The target is a DUF4325 domain-containing protein from an Oxalobacteraceae bacterium. Its binding site spans a helical surface and neighbouring strands.

Target sequence: MKPSLRTPNEIGIRFLGSRDRARELRHQVEKMLAESGEVTLDFSDIQVGQSFVDELVGVLLLVRGPGVLEQLIFKSCAPNVRAAIEFVVADRYDEYVRTRAH

Starting binder, a 122-residue nanobody: QVQLQESGGGLVQAGGSLRLSCAVSGSDYKIIPTDWYRQAPGKQRELVASLSSSGNTDYADSVKGRFTITRDNAKNTVYLQMNSLKPEDTAVYYCHAVTRYFATRITFNHYWGQGTQVTVSS

Computed backbone of the complex, before any changes:
Amino acid sequence: MKPSLRTPNEIGIRFLGSRDRARELRHQVEKMLAESGEVTLDFSDIQVGQSFVDELVGVLLLVRGPGVLEQLIFKSCAPNVRAAIEFVVADRYDEYVRTRAH
Amino acid sequence: QVQLQESGGGLVQAGGSLRLSCAVSGSDYKIIPTDWYRQAPGKQRELVASLSSSGNTDYADSVKGRFTITRDNAKNTVYLQMNSLKPEDTAVYYCHAVTRYFATRITFNHYWGQGTQVTVSS
């Protein structure tokens, strides 16, 4: 039986920040989480805006809950990318809590 | 490591007011999101009011307009002002705080106080 090779549970974020592309990547992340339980997001070669990060990470937080973030590894984040992730996570966490209050 | 201590509970007549305090320690200079929950006998703990690190507030529908959450950063203390109290507000009130740590992962740490009893008589 031939051994199967798997790509690493790592996804390269290499696109300029459209929400449509971020949504496609978010769906890919959801599939990878179901298969392996952990995903690495590599930001090493990209320009990202806050809206891209929100669609990729923020919506995932809202749909799956904040615990999903412990299954994500954020690799190669430049200071501006790190700041965008922190802002998005804070904002969507607050929204998540609010929706549970009603 | 964060520690929370509630105070200000007690017995009050319907229509009265109380102010609960939550002293937050172990959090150096960091403003952290802080919430109030309550649990009546035989019921599940429910979110009452939330206060984000940026100062945004939200309230459960059952207390909106009557309860106000505020923060005194100098005292590192969060307050819940409870006005127009009803017997239905009788519960143990818990302060809750959440910290985030972002290294290569983002983790959430949850901290709870021991609770303070609020009893509203008719």

Residues are numbered sequentially along each chain, without an antibody numbering scheme. The target's site includes nonpolar and aromatic residues (Leu69, Phe74, Ile85, Val89, Tyr93) and charged ones (Glu38, Arg82, Glu86, Asp94, Arg98). The starting binder meets it mainly through CDR3, its third binding loop. Every structure and binding outcome described here is computed, not measured. Each mutant is compared with its parent, the best design so far.

The first mutant has valine in place of Ile106, a CDR3 residue resting against the target's Leu69, Phe74 and Val89. When valine is introduced, the predicted complex is about as tight as before. Val106 keeps Leu69 and Val89 but loses Phe74, which suggests that this one contact is dispensable. The parent is unchanged.

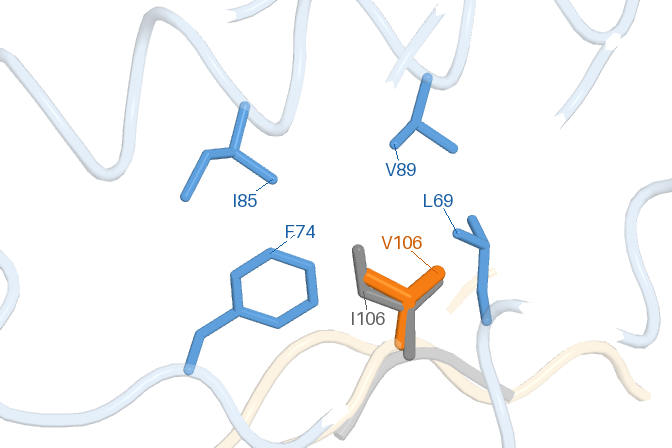
Valine (orange) in place of Ile106 (gray), with the target's Leu69, Phe74, Ile85 and Val89 (blue). Each close-up shows one of several predicted models, with close polar atoms joined by dashes; the text counts only contacts that most of the models share.

Isoleucine in place of Phe108 removes a CDR3 ring that touches the target's Pro66, Leu69, Val89 and Tyr93. This form is predicted to grip the target about as tightly as the parent and is not retained. Ile108 reaches only Leu69 and Tyr93, so a smaller hydrophobic group appears sufficient.

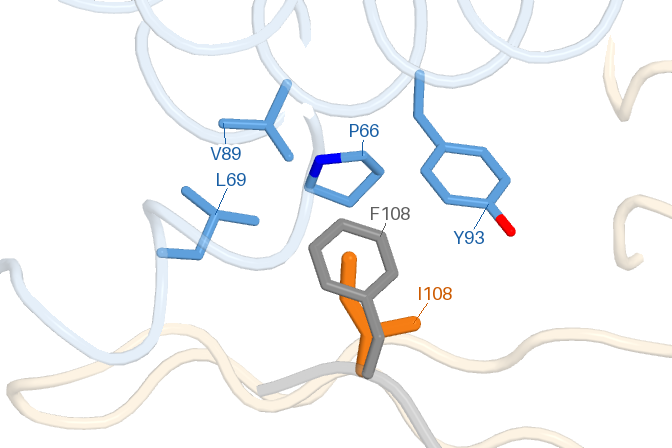
Isoleucine in place of Phe108, with the target's Pro66, Leu69, Val89 and Tyr93.

Glutamine in place of Phe102 alters a CDR3 residue that lies against the target's Phe74, Arg82, Ile85 and Glu86 and hydrogen-bonds through its backbone to Arg82. Carrying glutamine, the binder forms a far weaker predicted interaction. No reliable binding arrangement emerges, probably because a polar amide cannot replace the ring's broad nonpolar surface.

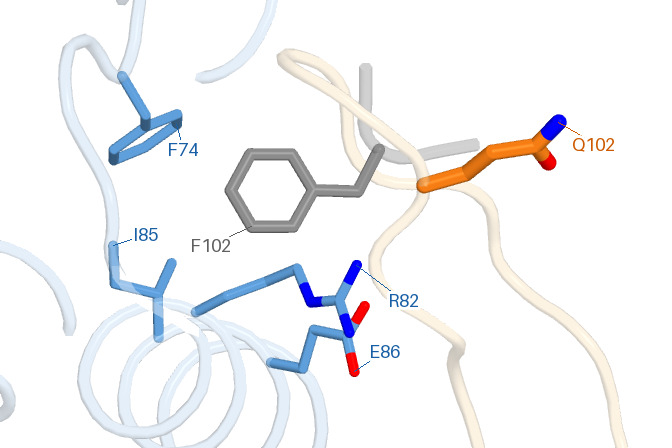
Glutamine in place of Phe102, with the target's Phe74, Arg82, Ile85 and Glu86.

In CDR2, arginine in place of Ser52 lengthens a side chain that only grazes the target's Asp94. With arginine introduced, the modelled complex is essentially no tighter or weaker, and serine stays. Arg52 contacts the target's Asp94 and Arg98, and repulsion between the two arginines may cancel the added packing.

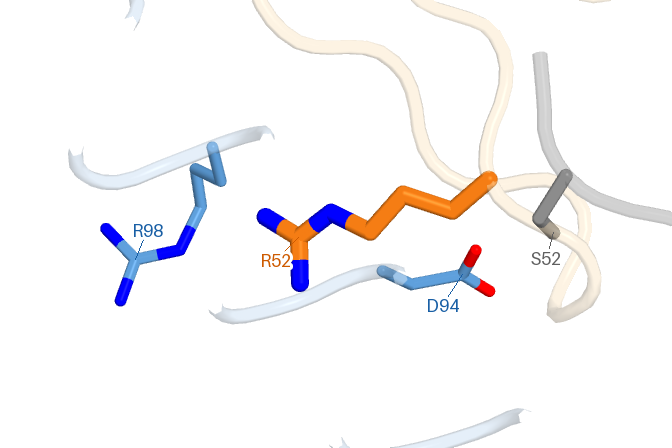
Arginine in place of Ser52, with the target's Asp94 and Arg98.

Tryptophan in place of Ile106 puts a large ring where isoleucine meets the target's Leu69, Phe74 and Val89. The tryptophan form is expected to hold the target about as firmly as the parent, which is kept. Trp106 adds the target's Ile85 and Glu86 to those contacts, while the binder's Phe108 gains packing and a backbone hydrogen bond with Glu70. The site evidently has room, but the extra contacts bring no clear benefit.

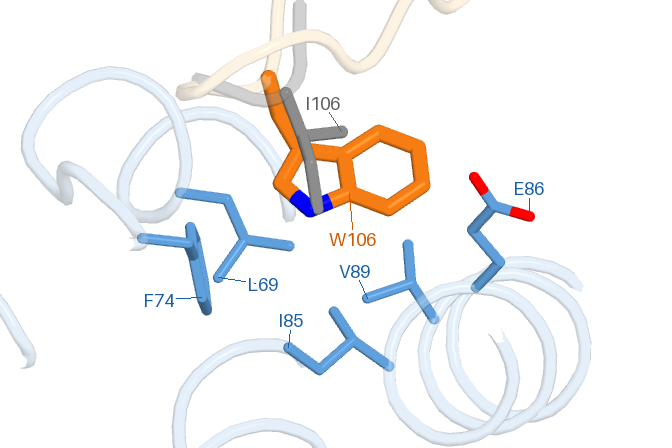
Tryptophan in place of Ile106, with the target's Leu69, Phe74, Ile85, Glu86 and Val89.

Proline in place of Phe108 replaces the ring lying against the target's Pro66, Leu69, Val89 and Tyr93. With proline, the binder's computed interaction is much weaker than the parent's, and its position on the target is uncertain. Proline has little reach and restricts the backbone, so it may both remove packing and distort the loop.

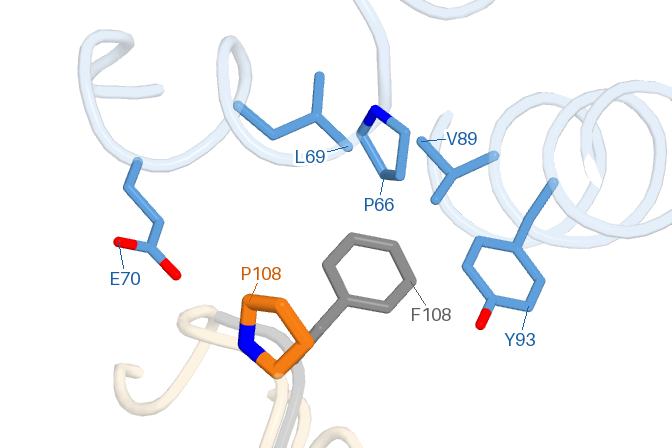
Proline in place of Phe108, overlaid on the parent's pose, with the target's Pro66, Leu69, Val89 and Tyr93.

The next mutant has serine in place of Arg105. This CDR3 arginine forms a salt bridge with the target's Glu38, hydrogen-bonds to the Glu70 backbone and leans on Ile73. When serine is introduced, the predicted complex is far weaker and has no well-defined geometry. Serine is presumably too short to reach these partners, and it lacks the charge.

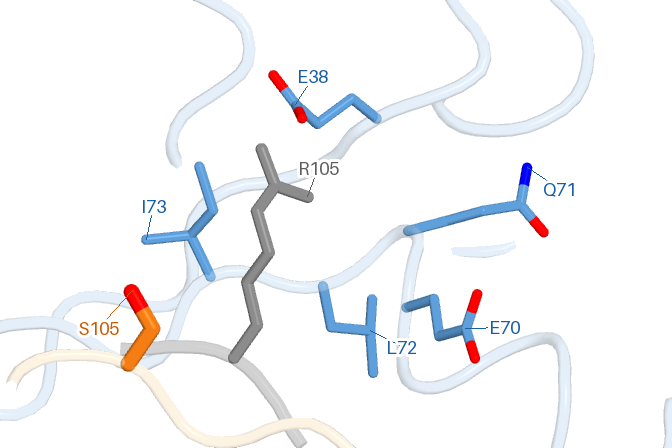
Serine in place of Arg105, overlaid on the parent's pose, with the target's Glu38, Glu70 and Ile73.

Phenylalanine in place of Arg105 offers a ring where arginine engages the target's Glu38, Glu70 and Ile73. This form is predicted to grip far less tightly and cannot be placed with confidence. Bulk alone seems inadequate, since the ring supplies neither a positive charge nor a hydrogen-bond donor.

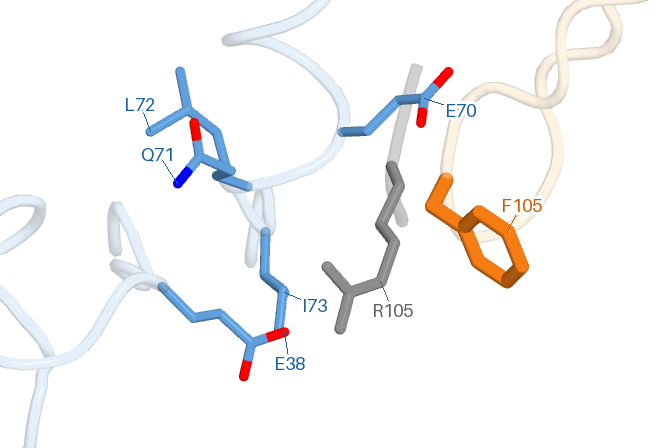
Phenylalanine in place of Arg105, overlaid on the parent's pose, with the target's Glu38, Glu70 and Ile73.

Isoleucine in place of Arg100 removes the charge from a CDR3 residue touching the target's Ala90. Carrying isoleucine, the binder roughly matches the parent in predicted strength, and the mutation is set aside. Ile100 contacts Val89 as well as Ala90. The binder's Pro33 also meets the target's Tyr93, and its Ser53 hydrogen-bonds to Asp94. These gains leave the neutral outcome unexplained.

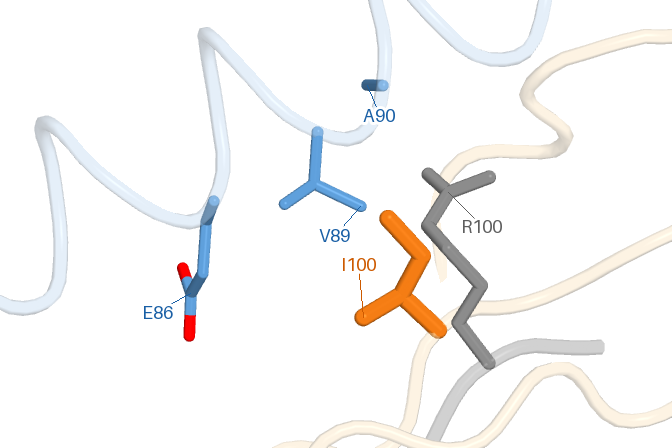
Isoleucine in place of Arg100, with the target's Glu86, Val89 and Ala90.

Proline in place of Phe102 affects both the packing against the target's Phe74, Arg82, Ile85 and Glu86 and the backbone that bonds to Arg82. Once proline is introduced, the computed complex is much weaker, with no dependable orientation. Loss of the ring is a likely cause, as with glutamine, and backbone strain may add to it.

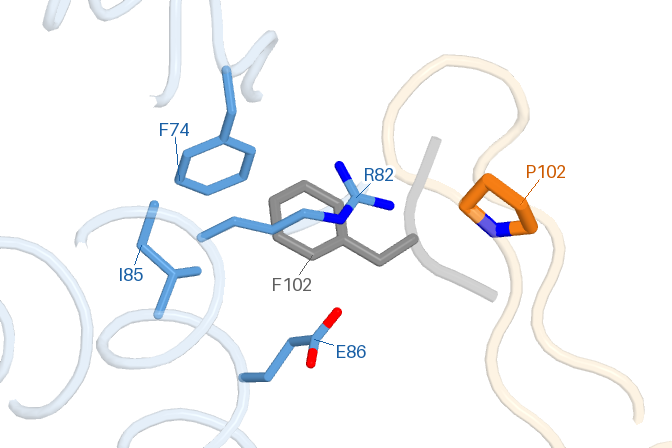
Proline in place of Phe102, overlaid on the parent's pose, with the target's Phe74, Arg82, Ile85 and Glu86.

In CDR1, arginine in place of Pro33 changes a residue with no consistent target contact. The arginine form is predicted to grip the target more tightly and becomes the parent. Arg33 lies against the target's Tyr93 and Val97 and forms a salt bridge with Asp94. The binder's Ile32 now meets Ala90 and Tyr93, while its Arg100 shifts from Ala90 to Glu86. The gain probably comes from drawing CDR1 into the interface, with arginine providing both a nonpolar stem and a complementary charge.

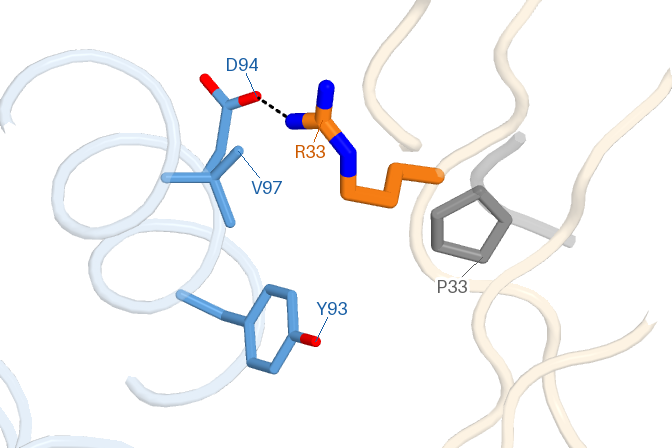
Arginine in place of Pro33, with the target's Tyr93, Asp94 and Val97.

On this parent, tryptophan in place of Arg105 replaces the side chain that links the target's Glu38, Glu70 backbone and Ile73. Carrying tryptophan, the binder forms a far weaker modelled interaction. Trp105 retains only Ile73, and the binder's Asp58 loses contact with the target's Arg98. The lost salt bridge and hydrogen bond are the likeliest explanation.

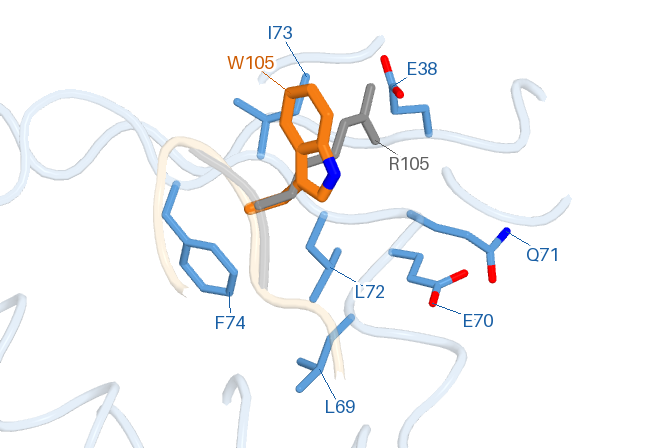
Tryptophan in place of Arg105, with the target's Glu38, Glu70 and Ile73.

Threonine in place of Ile106 brings a hydroxyl to the position touching the target's Leu69, Phe74 and Val89. When it is introduced, the predicted complex is far weaker and its arrangement unresolved. Similarly sized valine is tolerated in the starting design, so the penalty probably reflects burying a polar group among hydrophobic residues.

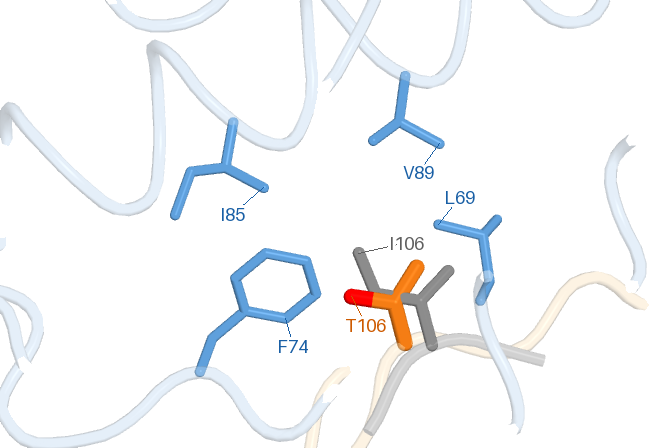
Threonine in place of Ile106, with the target's Leu69, Phe74, Ile85 and Val89.

Asparagine in place of Phe108 sets a small amide where the ring contacts the target's Pro66, Leu69, Val89 and Tyr93. This form is expected to hold the target much less tightly, and no convincing bound structure results. The largely nonpolar patch probably cannot compensate an amide for the water it would shed.

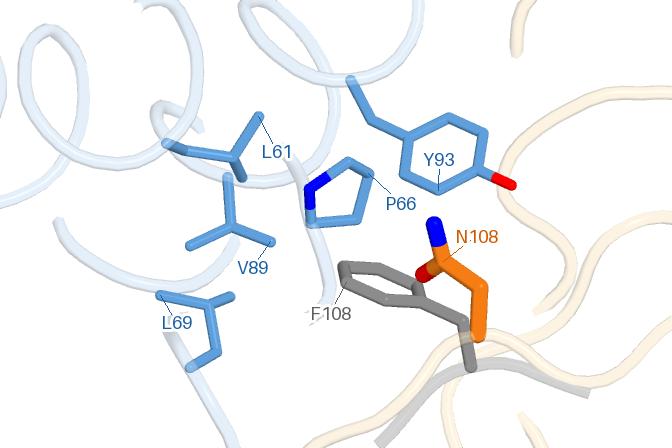
Asparagine in place of Phe108, overlaid on the parent's pose, with the target's Pro66, Leu69, Val89 and Tyr93.

Tyrosine in place of Arg33 exchanges the residue that touches the target's Tyr93 and Val97 and pairs with Asp94. With tyrosine, the binder's predicted interaction falls far below the parent's, and its placement is unreliable. A rigid, neutral ring cannot form the salt bridge and may also fit poorly against the helix.

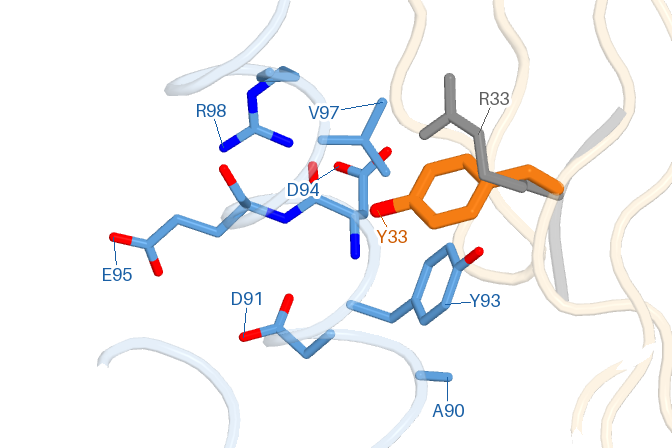
Tyrosine in place of Arg33, overlaid on the parent's pose, with the target's Tyr93, Asp94 and Val97.

Leucine in place of Phe108 puts a branched aliphatic group where the ring meets the target's Pro66, Leu69, Val89 and Tyr93. When leucine is introduced, the modelled complex is tighter, and this mutant, which also carries Arg33, becomes the parent. Leu108 touches only Leu69 and Tyr93, and the binder's Asp58 loses the target's Arg98, so the contacts do not explain the gain. Leucine's shape may fit more comfortably than the ring. Isoleucine makes the same contacts without a gain, although it branches differently and sits in a different parent.

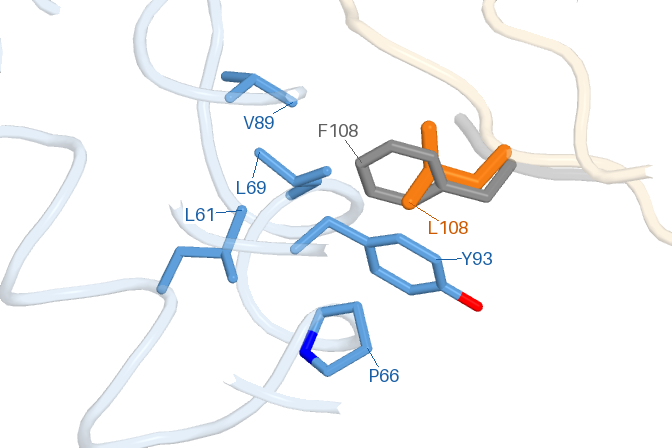
Leucine in place of Phe108, with the target's Leu61, Pro66, Leu69, Val89 and Tyr93.

Serine in place of Arg105 recurs on the new parent, where arginine still engages the target's Glu38, Glu70 and Ile73. The serine form is again predicted to grip far less tightly, with no settled binding mode. The binder's Arg33 and Leu108 apparently cannot make up for the missing polar anchor.

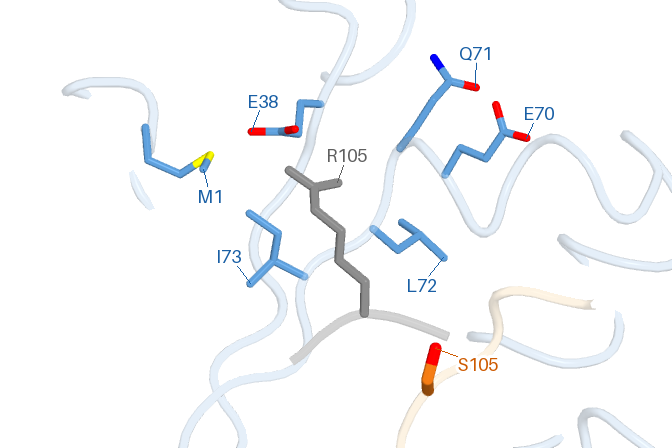
Serine in place of Arg105, overlaid on the parent's pose, with the target's Met1, Glu38, Glu70 and Ile73.

Methionine in place of Arg100 replaces a residue that now rests against the target's Glu86 and forms a salt bridge with it. Carrying methionine, the binder forms a stronger predicted interaction and becomes the parent. Met100 spans Glu86, Val89 and Ala90, while the binder's Lys30 takes over the salt bridge. The design thus seems to add nonpolar packing without giving up the charge pair. Isoleucine's neutral result here may reflect its shorter reach or its parent's different CDR1.

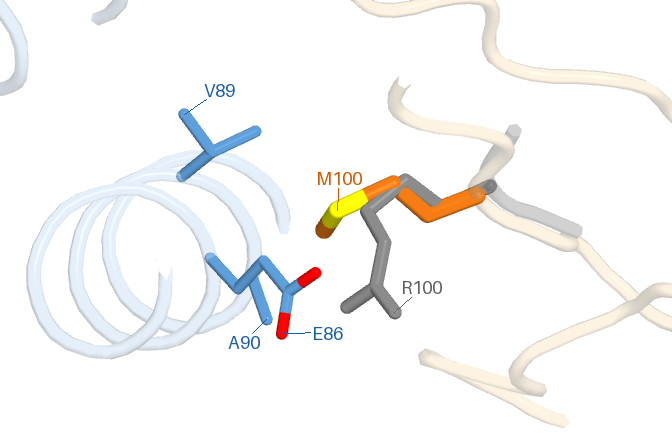
Methionine in place of Arg100, with the target's Glu86, Val89 and Ala90.

Aspartate in place of Thr104 adds a charge at a CDR3 position whose backbone hydrogen-bonds to that of the target's Phe74. With aspartate introduced, the computed complex is about equally tight, and threonine stays. Asp104 keeps the same bond, which probably depends little on the side chain.

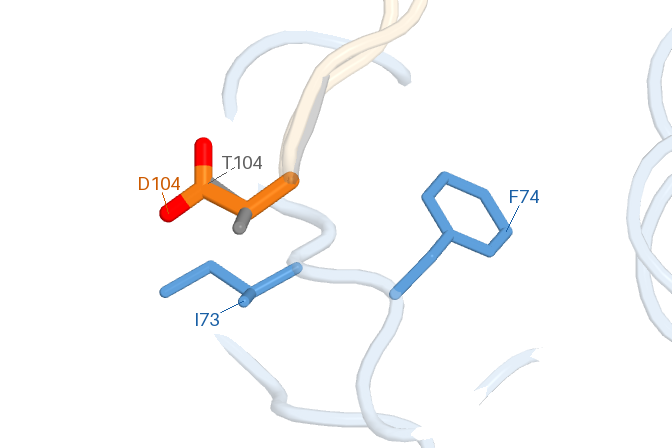
Aspartate in place of Thr104, with the target's Ile73 and Phe74.

The best design overall has arginine in place of Pro33, methionine in place of Arg100 and leucine in place of Phe108. It is predicted to bind far better than the starting design, with a confidently modelled interface.

Final sequence: QVQLQESGGGLVQAGGSLRLSCAVSGSDYKIIRTDWYRQAPGKQRELVASLSSSGNTDYADSVKGRFTITRDNAKNTVYLQMNSLKPEDTAVYYCHAVTMYFATRITLNHYWGQGTQVTVSS

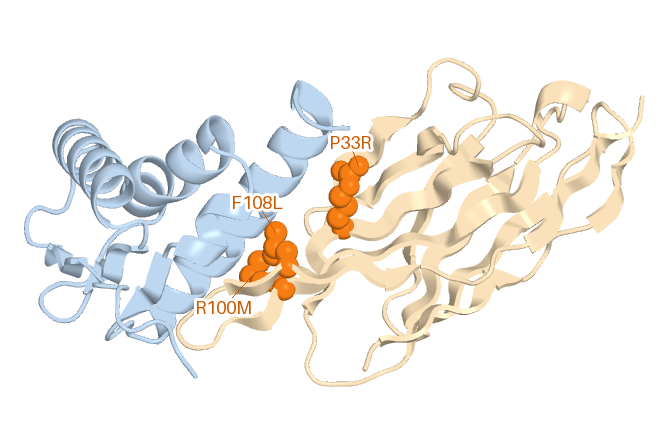
The final complex, with the target pale blue, the binder pale orange and the side chains that differ from the start as orange spheres.

The predictions favor a binder that covers this target's hydrophobic surface with CDR3 and pairs positive charges with its acidic residues. In CDR3, they favor the ring of Phe102 against the target's Phe74 and Ile85, and Arg105 reaching Glu38 and the Glu70 backbone. Binder position 106 accepts hydrophobic side chains from valine to tryptophan, while position 108 takes a sizeable nonpolar one, with leucine preferred to phenylalanine. Methionine suits position 100, beside the target's Val89 and Ala90, and position 104 contributes through its backbone. In CDR1, Arg33 pairs with the target's Asp94, and Lys30 with Glu86.

The predictions disfavor polar side chains at binder positions 102, 106 and 108, proline at 102 or 108, serine or aromatic rings at 105, and tyrosine at 33. Additional contacts alone do not reliably improve predicted binding, which appears to depend more on matching each side chain's polarity, charge and shape to the surface it meets.